Researcher: What is the target, and where does the binder sit?

Modeller: It is a DUF1090 domain-containing protein from Enterobacterales. The site covers its largely hydrophobic N-terminal helix, a short loop and the polar helix that follows. Every structure and binding outcome here comes from computational prediction rather than measurement.

Researcher: The target sequence is: MKTYYLNAGIALAALLTFSSFAANHALSGCQAKEHNIEQEISQAKAHGNQNRVAGLEKALKEAKANCTDSALLHKRQQNVDEKQRKVQELEREVQEAKQSGKADKVSKKTAKLEEARHGLKQAQAELSH

The starting design, a two-helix minibinder of 63 residues, is: SDEDMRKAFLKAAKIALKKEQKLLKMLKRQLKKEGGNSPEVKAAISIVKMHIKIIKAMIKAAQ

A model of the two together, with the target as the first chain:
Amino acid sequence: MKTYYLNAGIALAALLTFSSFAANHALSGCQAKEHNIEQEISQAKAHGNQNRVAGLEKALKEAKANCTDSALLHKRQQNVDEKQRKVQELEREVQEAKQSGKADKVSKKTAKLEEARHGLKQAQAELSH
Amino acid sequence: SDEDMRKAFLKAAKIALKKEQKLLKMLKRQLKKEGGNSPEVKAAISIVKMHIKIIKAMIKAAQ
């Protein structure tokens, strides 16, 4: 009987995990934000981290009170704008480094530019879902 | 004891059932927002409905 309930508990956890995975791919906007916070609360409880649980429950309450789809869209657009400005700044810095003839500086600035372009691509993906 | 494990499992399974039912409601609301034509949301609804069935069966077997 102990083995049955241990295996049943494992199966129960697996079902919840697969449901959360499927939901994360299907949900968008404020519903997705709330669902993700609820998942983090469950994980923090499983690890016994009560300080993290308390912080996450506050974040969930604030998300429920203040998250609207228009406010979330606005914040995501602001994040895209910020990442675009960083890419443009680094593009200028790469051109300045090329004009200076300093190969090490060109290499370092190009690596930072590619990192910033990746961050912009991720921000654009969040804006679209 | 075995009875303590059964009671603990039933409590966890009933909580899990409520979580899955809430998730189903959220997914159905999302599908309606998308005009009923989201394959990803439809697939997620089907998965969650299957899991609800399984959890209900596990609760029945443990009672």

The first step is Leu27Trp + Gln30Glu, in the binder's first helix. What happens?

Modeller: Binder Leu27 rests against target Ala23 and Leu27, while Gln30 skims the target's loop. The variant ranks worse, so the start remains the running best. No reliable pose emerges; tryptophan may be too bulky here, but the two effects cannot be separated.

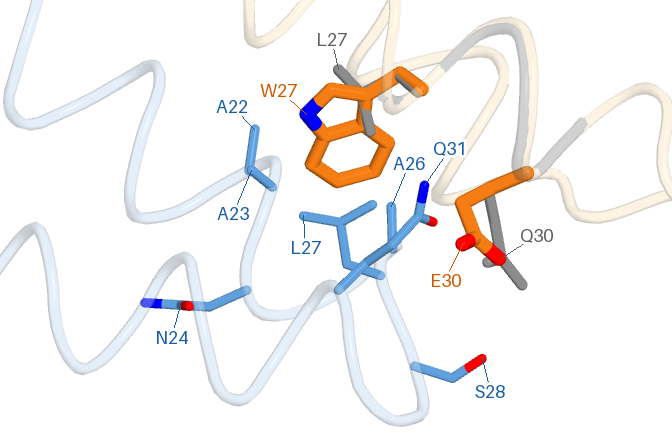
Leu27Trp + Gln30Glu overlaid on the earlier pose near target Ala23, Leu27 and Ser28, with old side chains gray, new ones orange and target residues blue. These views use one predicted model apiece and draw its polar contacts as dashes; the discussion ignores those that don't recur across predictions.

Researcher: What about Met26Arg?

Modeller: Met26 lies against target Leu27 and Gln31. The variant ranks far better and becomes the running best. Arginine keeps those partners, hydrogen-bonds to target Gln31, reaches His35 and forms salt bridges with Glu34 and Glu38. Its long stem probably preserves packing while its positive tip complements the acidic patch.

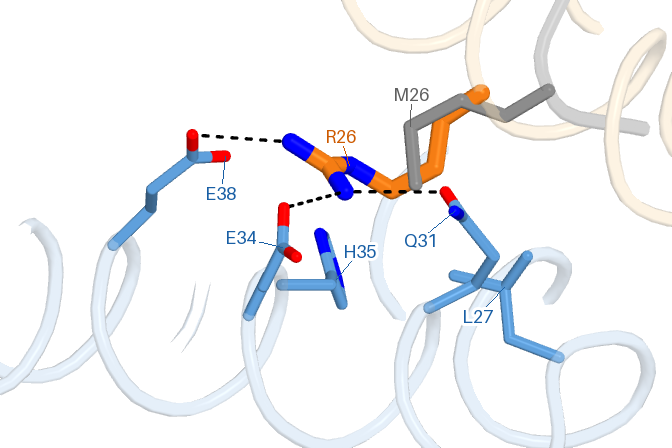
Met26Arg with target Leu27, Gln31, Glu34, His35 and Glu38.

Researcher: And Arg26Ile + Lys33Thr?

Modeller: Arg26 holds those salt bridges, and Lys33, further along the same helix, bonds with target Ser28 and Asp69. The pair is predicted to be neutral and is not kept. Ile26 retains the packing, Thr33 meets target His74, and binder Arg29 pairs with target Glu34, which may offset the lost bridges.

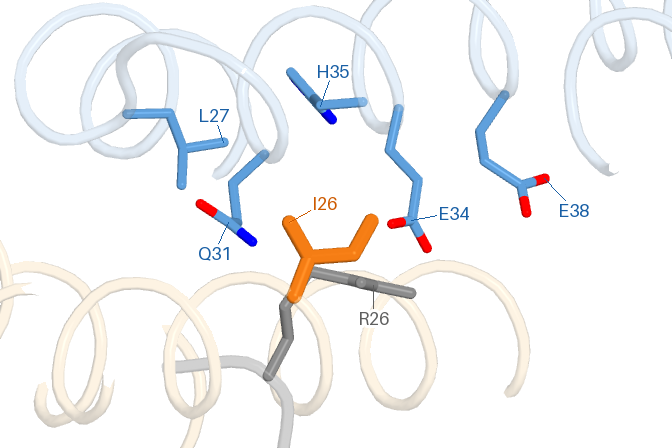
Arg26Ile with target Gln31, Glu34 and Glu38.

Researcher: What does Pro39Glu do in the second helix?

Modeller: Pro39 has no lasting contact with the target. The predicted effect is negative, so proline stays. Glutamate finds no partner either, while binder Arg26 loses target Gln31. Proline may help set the helix geometry, but local contacts do not explain the result.

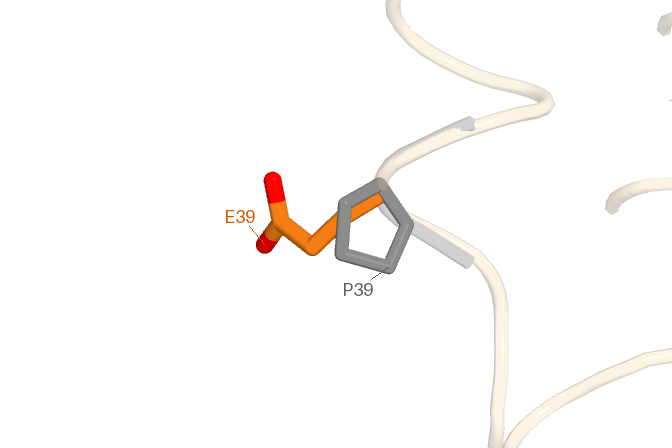
Pro39Glu, with the old binder overlaid on the new pose and no target residue close enough to draw.

Researcher: How does Arg29Ser + Ile47Leu fare?

Modeller: Arg29 touches target Gln31, and Ile47, in the second helix, meets target Phe18. The variant ranks about the same and is set aside. Both replacements make only glancing contact, suggesting that neither original contact is essential here.

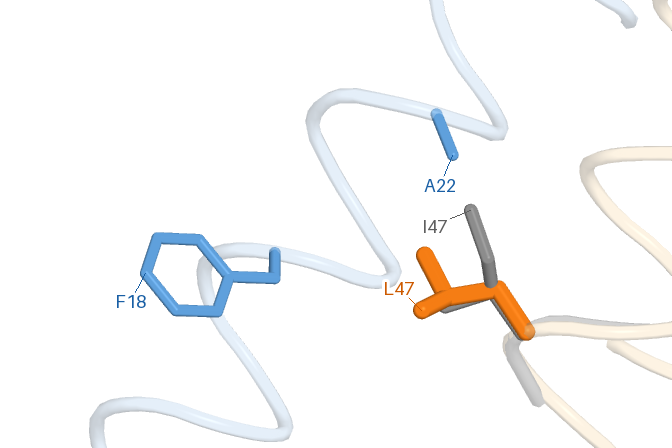
Ile47Leu with target Phe18 and Ala22.

Researcher: And Leu27Val + Ile47Leu?

Modeller: Binder Leu27 now leans on target Leu27, and Ile47 on target Phe18. The predicted effect is neutral, leaving the running best unchanged. Valine keeps its contact, while Leu47 again only grazes the target. A smaller aliphatic side chain seems sufficient at binder position 27.

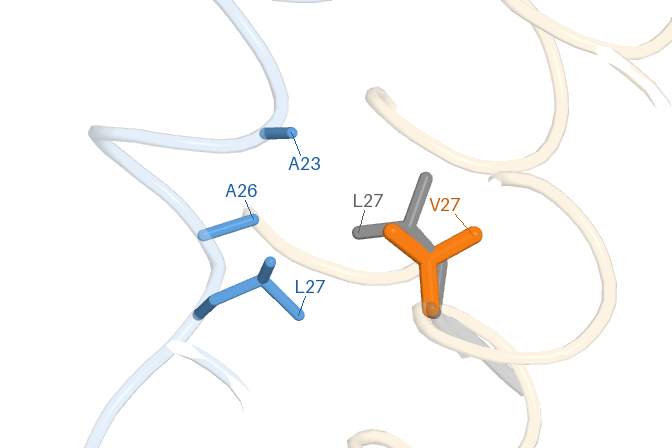
Leu27Val with target Ala23, Ala26 and Leu27.

Researcher: What about Lys18Glu?

Modeller: Lys18, in the first helix, has no persistent target partner. The substitution is predicted to be neutral and is not carried forward. Glutamate also stays clear of the target, probably explaining why the charge reversal matters little.

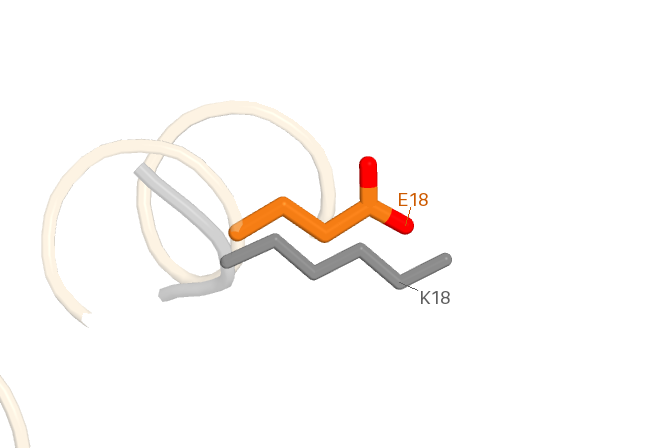
Lys18Glu, with no target residue close enough to draw.

Researcher: What happens with Arg26Phe?

Modeller: Arg26 spans the target patch around Gln31, Glu34 and Glu38. By the model, this variant is far less likely to bind, so arginine stays. Phenylalanine only brushes target Gln31 and Glu34, and binder Gln30 loses its hydrogen bonds to target Ser28. The rigid ring apparently supplies neither charge pairing nor close packing.

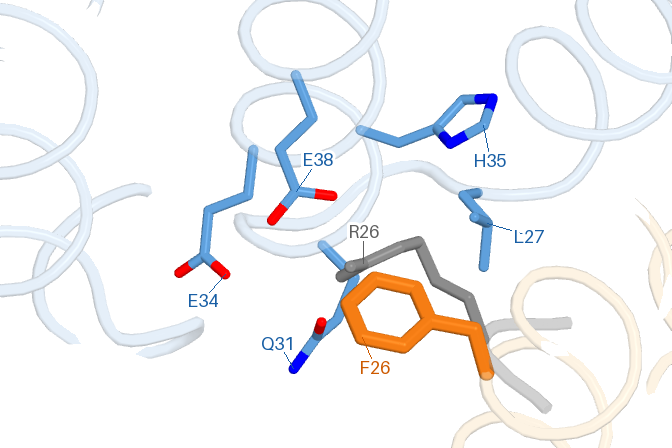
Arg26Phe with target Gln31, Glu34 and Glu38.

Researcher: And Ala16Leu + Lys33Arg?

Modeller: Ala16, midway along the first helix, sits against target Leu12 and Leu16; Lys33 bonds with target Ser28 and Asp69. The pair ranks worse and is dropped. Both replacements keep their partners, but packing shifts elsewhere, toward target Leu12 and away from Gly9 and Phe18. The larger leucine may nudge the helices, though it is not tested alone.

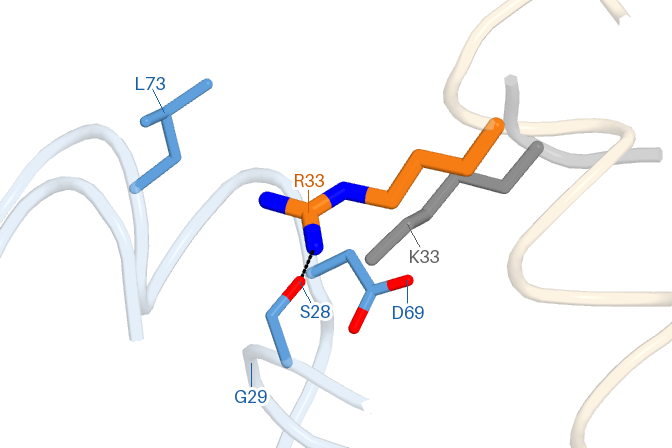
Lys33Arg with target Ser28 and Asp69.

Researcher: What comes of Arg26Leu + Lys33Glu?

Modeller: Arg26 bridges to target Glu34 and Glu38, and Lys33 to target Asp69. The variant ranks level with the running best and is not adopted. Leu26 packs along target Gln31, Glu34 and His35, while Glu33 hardly reaches the target. Binder Arg29 again pairs with target Glu34, so aliphatic packing plus a neighbouring charge may stand in for Arg26.

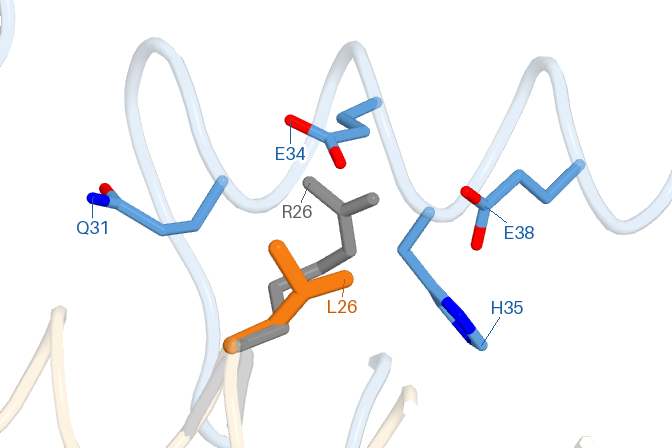
Arg26Leu with target Gln31, Glu34 and His35, the old binder overlaid on the new pose.

Researcher: How about Ala12Leu + Val48Ala, one in each helix?

Modeller: Ala12 lightly touches target Leu12, as Val48 does target Ser19. The pair is predicted to be deleterious and is discarded. The new leucine adds no real packing, Ala48 loses contact, and binder Ala44 leaves target Ala22. These positions may support the interface indirectly.

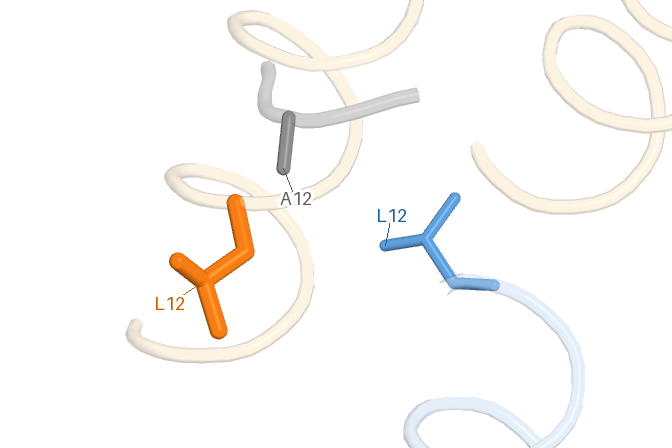
Ala12Leu with target Leu12.

Researcher: And Met5Val + Arg6Leu, near the binder's N-terminus?

Modeller: Met5 contacts target Lys2, Tyr5 and Leu6, and Arg6 also lies on target Tyr5. This step is predicted to destabilize the complex greatly and is rejected. The binder cannot be placed with confidence; shorter, branched side chains may fit this end poorly.

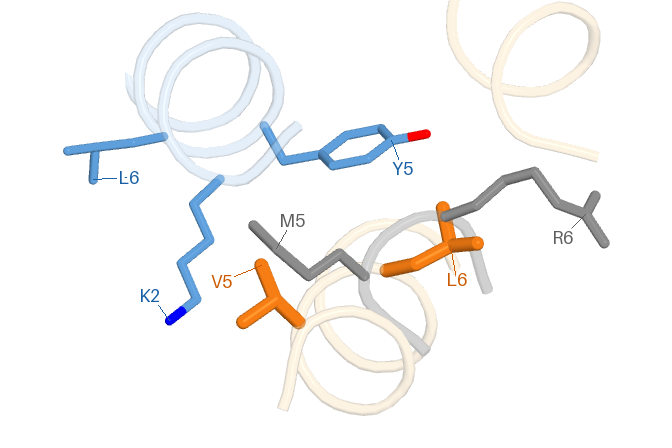
Met5Val + Arg6Leu with target Lys2, Tyr5 and Leu6.

Researcher: What about Met5Glu + Lys19Gln?

Modeller: Met5 has those same partners, while Lys19, in the first helix, just reaches target Ser42. The predicted effect is positive, making this the running best. Glu5 keeps only target Lys2. Gln19 settles against target Glu38, Gln39 and Ser42, hydrogen-bonding to the latter two, and binder Ile15 gains target Ser42, Lys45 and Ala46. A closer fit to the polar helix plausibly helps, but neither substitution can take sole credit.

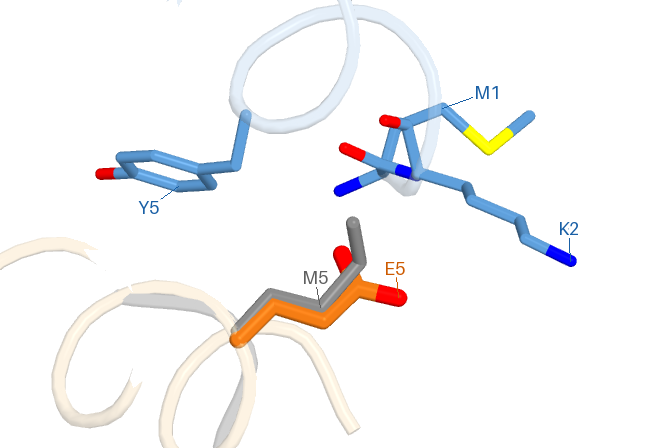
Met5Glu with target Met1, Lys2 and Tyr5, the old binder overlaid on the new pose.

Researcher: How does Gln19His + Arg26Leu compare?

Modeller: Gln19 makes those hydrogen bonds, and Arg26 still bridges to the target's glutamates. The variant ranks worse and is not kept. His19 only skims target Leu16, and binder Ile15 loses target Ser42 and Lys45. Leu26 packs as it did earlier, again with help from binder Arg29, so histidine seems the likelier cause.

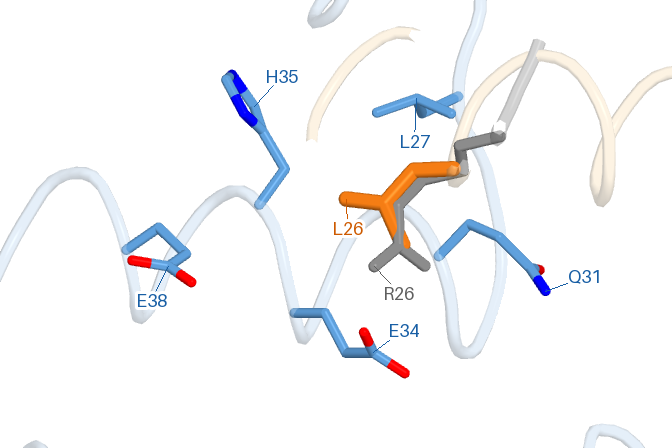
Arg26Leu with target Gln31, Glu34, His35 and Glu38.

Researcher: And Gln30Tyr + Ala44Phe?

Modeller: Gln30 rests on target Leu27, and Ala44, in the second helix, on target Ala22. The model makes binding far less likely, so both stay unchanged. There is no dependable pose to inspect, but phenylalanine could overcrowd a close alanine-to-alanine contact.

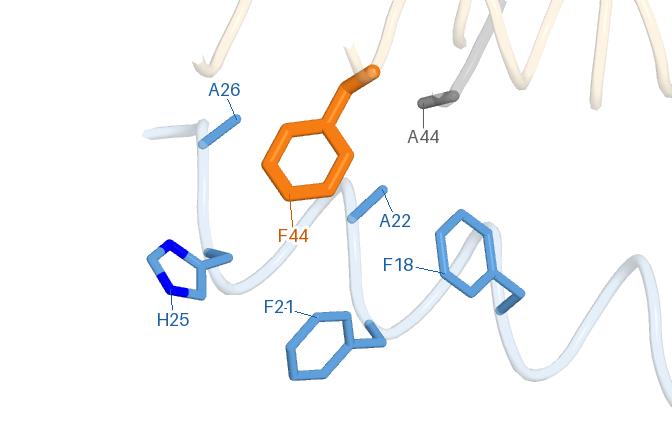
Ala44Phe with target Phe18, Phe21 and Ala22.

Researcher: What does Gln19Tyr + Glu20Ser do?

Modeller: Gln19 bonds to target Gln39 and Ser42; Glu20 lies on target Leu16 and hydrogen-bonds to target Ser19. The pair is predicted to be strongly deleterious and is dropped. Tyrosine packs broadly but bonds to target His35 instead, while serine loses the bond to target Ser19. Broader contact apparently cannot replace those polar pairings.

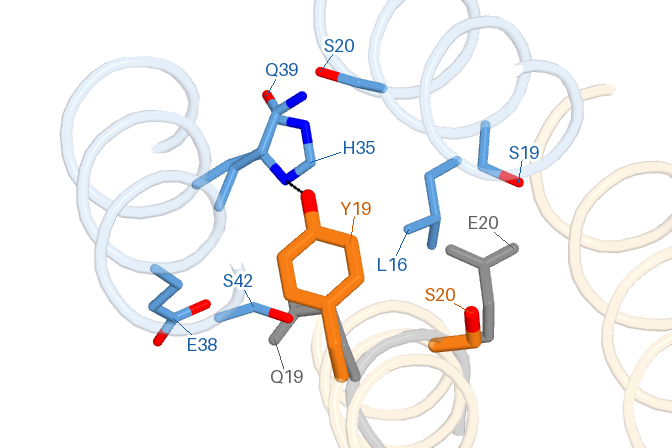
Gln19Tyr + Glu20Ser with target Leu16, Ser19, His35, Gln39 and Ser42.

Researcher: And Ile15Val + Leu23Phe, both in the first helix?

Modeller: Ile15 covers target Ser42, Lys45 and Ala46, and Leu23 nestles among target Ser19, Ala23 and His35. The variant ranks far worse and is discarded. Its pose is uncertain. The ring may not fit between the target's helices, and valine may lack reach.

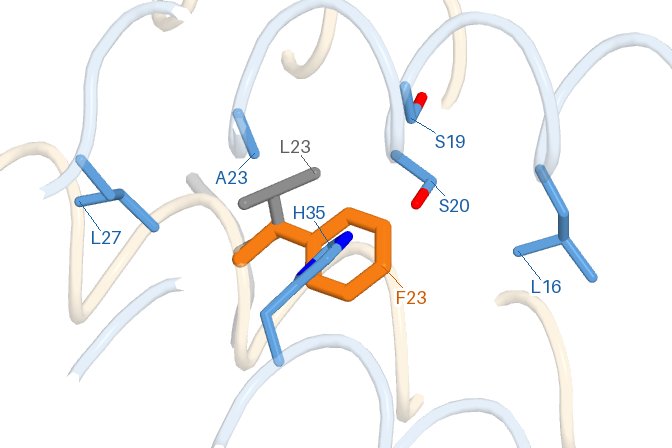
Leu23Phe with target Ser19, Ala23 and His35.

Researcher: What about Gln30Phe + Ile54Lys?

Modeller: Gln30 touches target Leu27, and Ile54, in the second helix, touches target Leu15. The pair is predicted to stabilize the complex and gives a new running best. Phe30 spreads over target Leu27, Ser28 and Gln31, Lys54 keeps target Leu15, and binder Phe9 and Met58 gain target Leu12. The ring probably covers the loop better while lysine's stem preserves packing, though their contributions are not isolated.

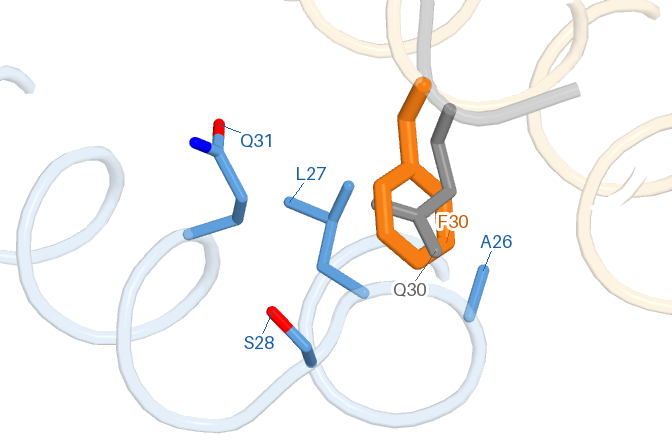
Gln30Phe with target Leu27, Ser28 and Gln31.

Researcher: And Leu23Ile + Phe30Gln?

Modeller: Leu23 sits among target Ser19, Ala23 and His35, and Phe30 covers the target's loop. The predicted effect is strongly negative, so the running best stands. Gln30 hydrogen-bonds to target Ser28, but Ile23 misses target Ala23 and binder Ile15 loses its packing on the polar helix. Isoleucine's different branching may shift the fit, compounding the loss of the ring.

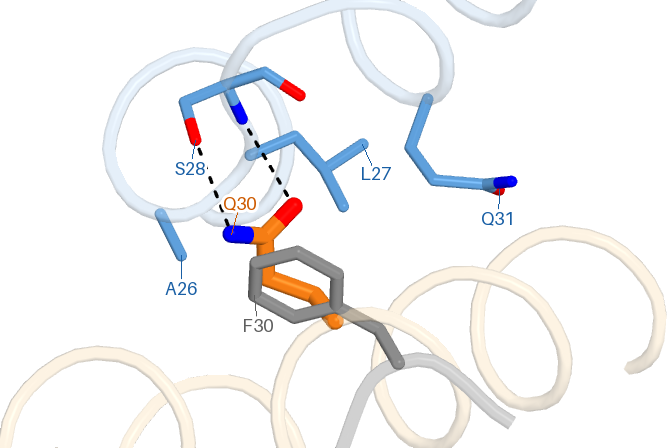
Phe30Gln with target Leu27, Ser28 and Gln31.

Researcher: Which design is best overall?

Modeller: The one carrying Met5Glu + Lys19Gln + Met26Arg + Gln30Phe + Ile54Lys. It ranks far better than the start, with a confidently predicted interface. Its sequence is: SDEDERKAFLKAAKIALKQEQKLLKRLKRFLKKEGGNSPEVKAAISIVKMHIKKIKAMIKAAQ

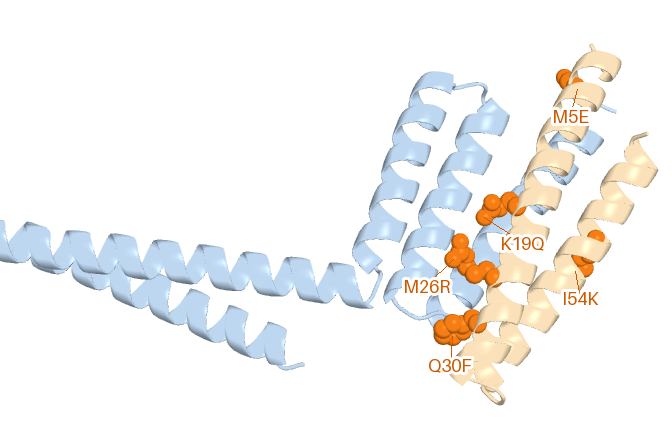
The whole final complex, with the target pale blue, the binder pale orange and side chains that differ from the start as orange spheres.

Researcher: What does this target want from a binder?

Modeller: The predictions favor a hydrophobic face along the target's N-terminal helix, supplied by binder Phe9, Ala16, Ala44, Ile55 and Met58, with Glu20 and His51 hydrogen-bonding to target Ser19. Toward the loop and polar helix, they favor binder Ile15 and Leu23 for packing, a neutral amide at 19, phenylalanine at 30 and arginine at 26, facing target Glu34 and Glu38. Only that arginine's gain is isolated, and isoleucine or leucine matches it in variants where binder position 33 also changes and Arg29 supplies a salt bridge.

They disfavor aromatic rings at binder positions 19, 23 and 26, extra bulk at 16 and 44, and shortening Glu20, although most of that evidence comes from paired substitutions. Pro39Glu and Met5Val + Arg6Leu are also predicted to be worth avoiding, while binder positions 18, 29 and 47 appear more forgiving.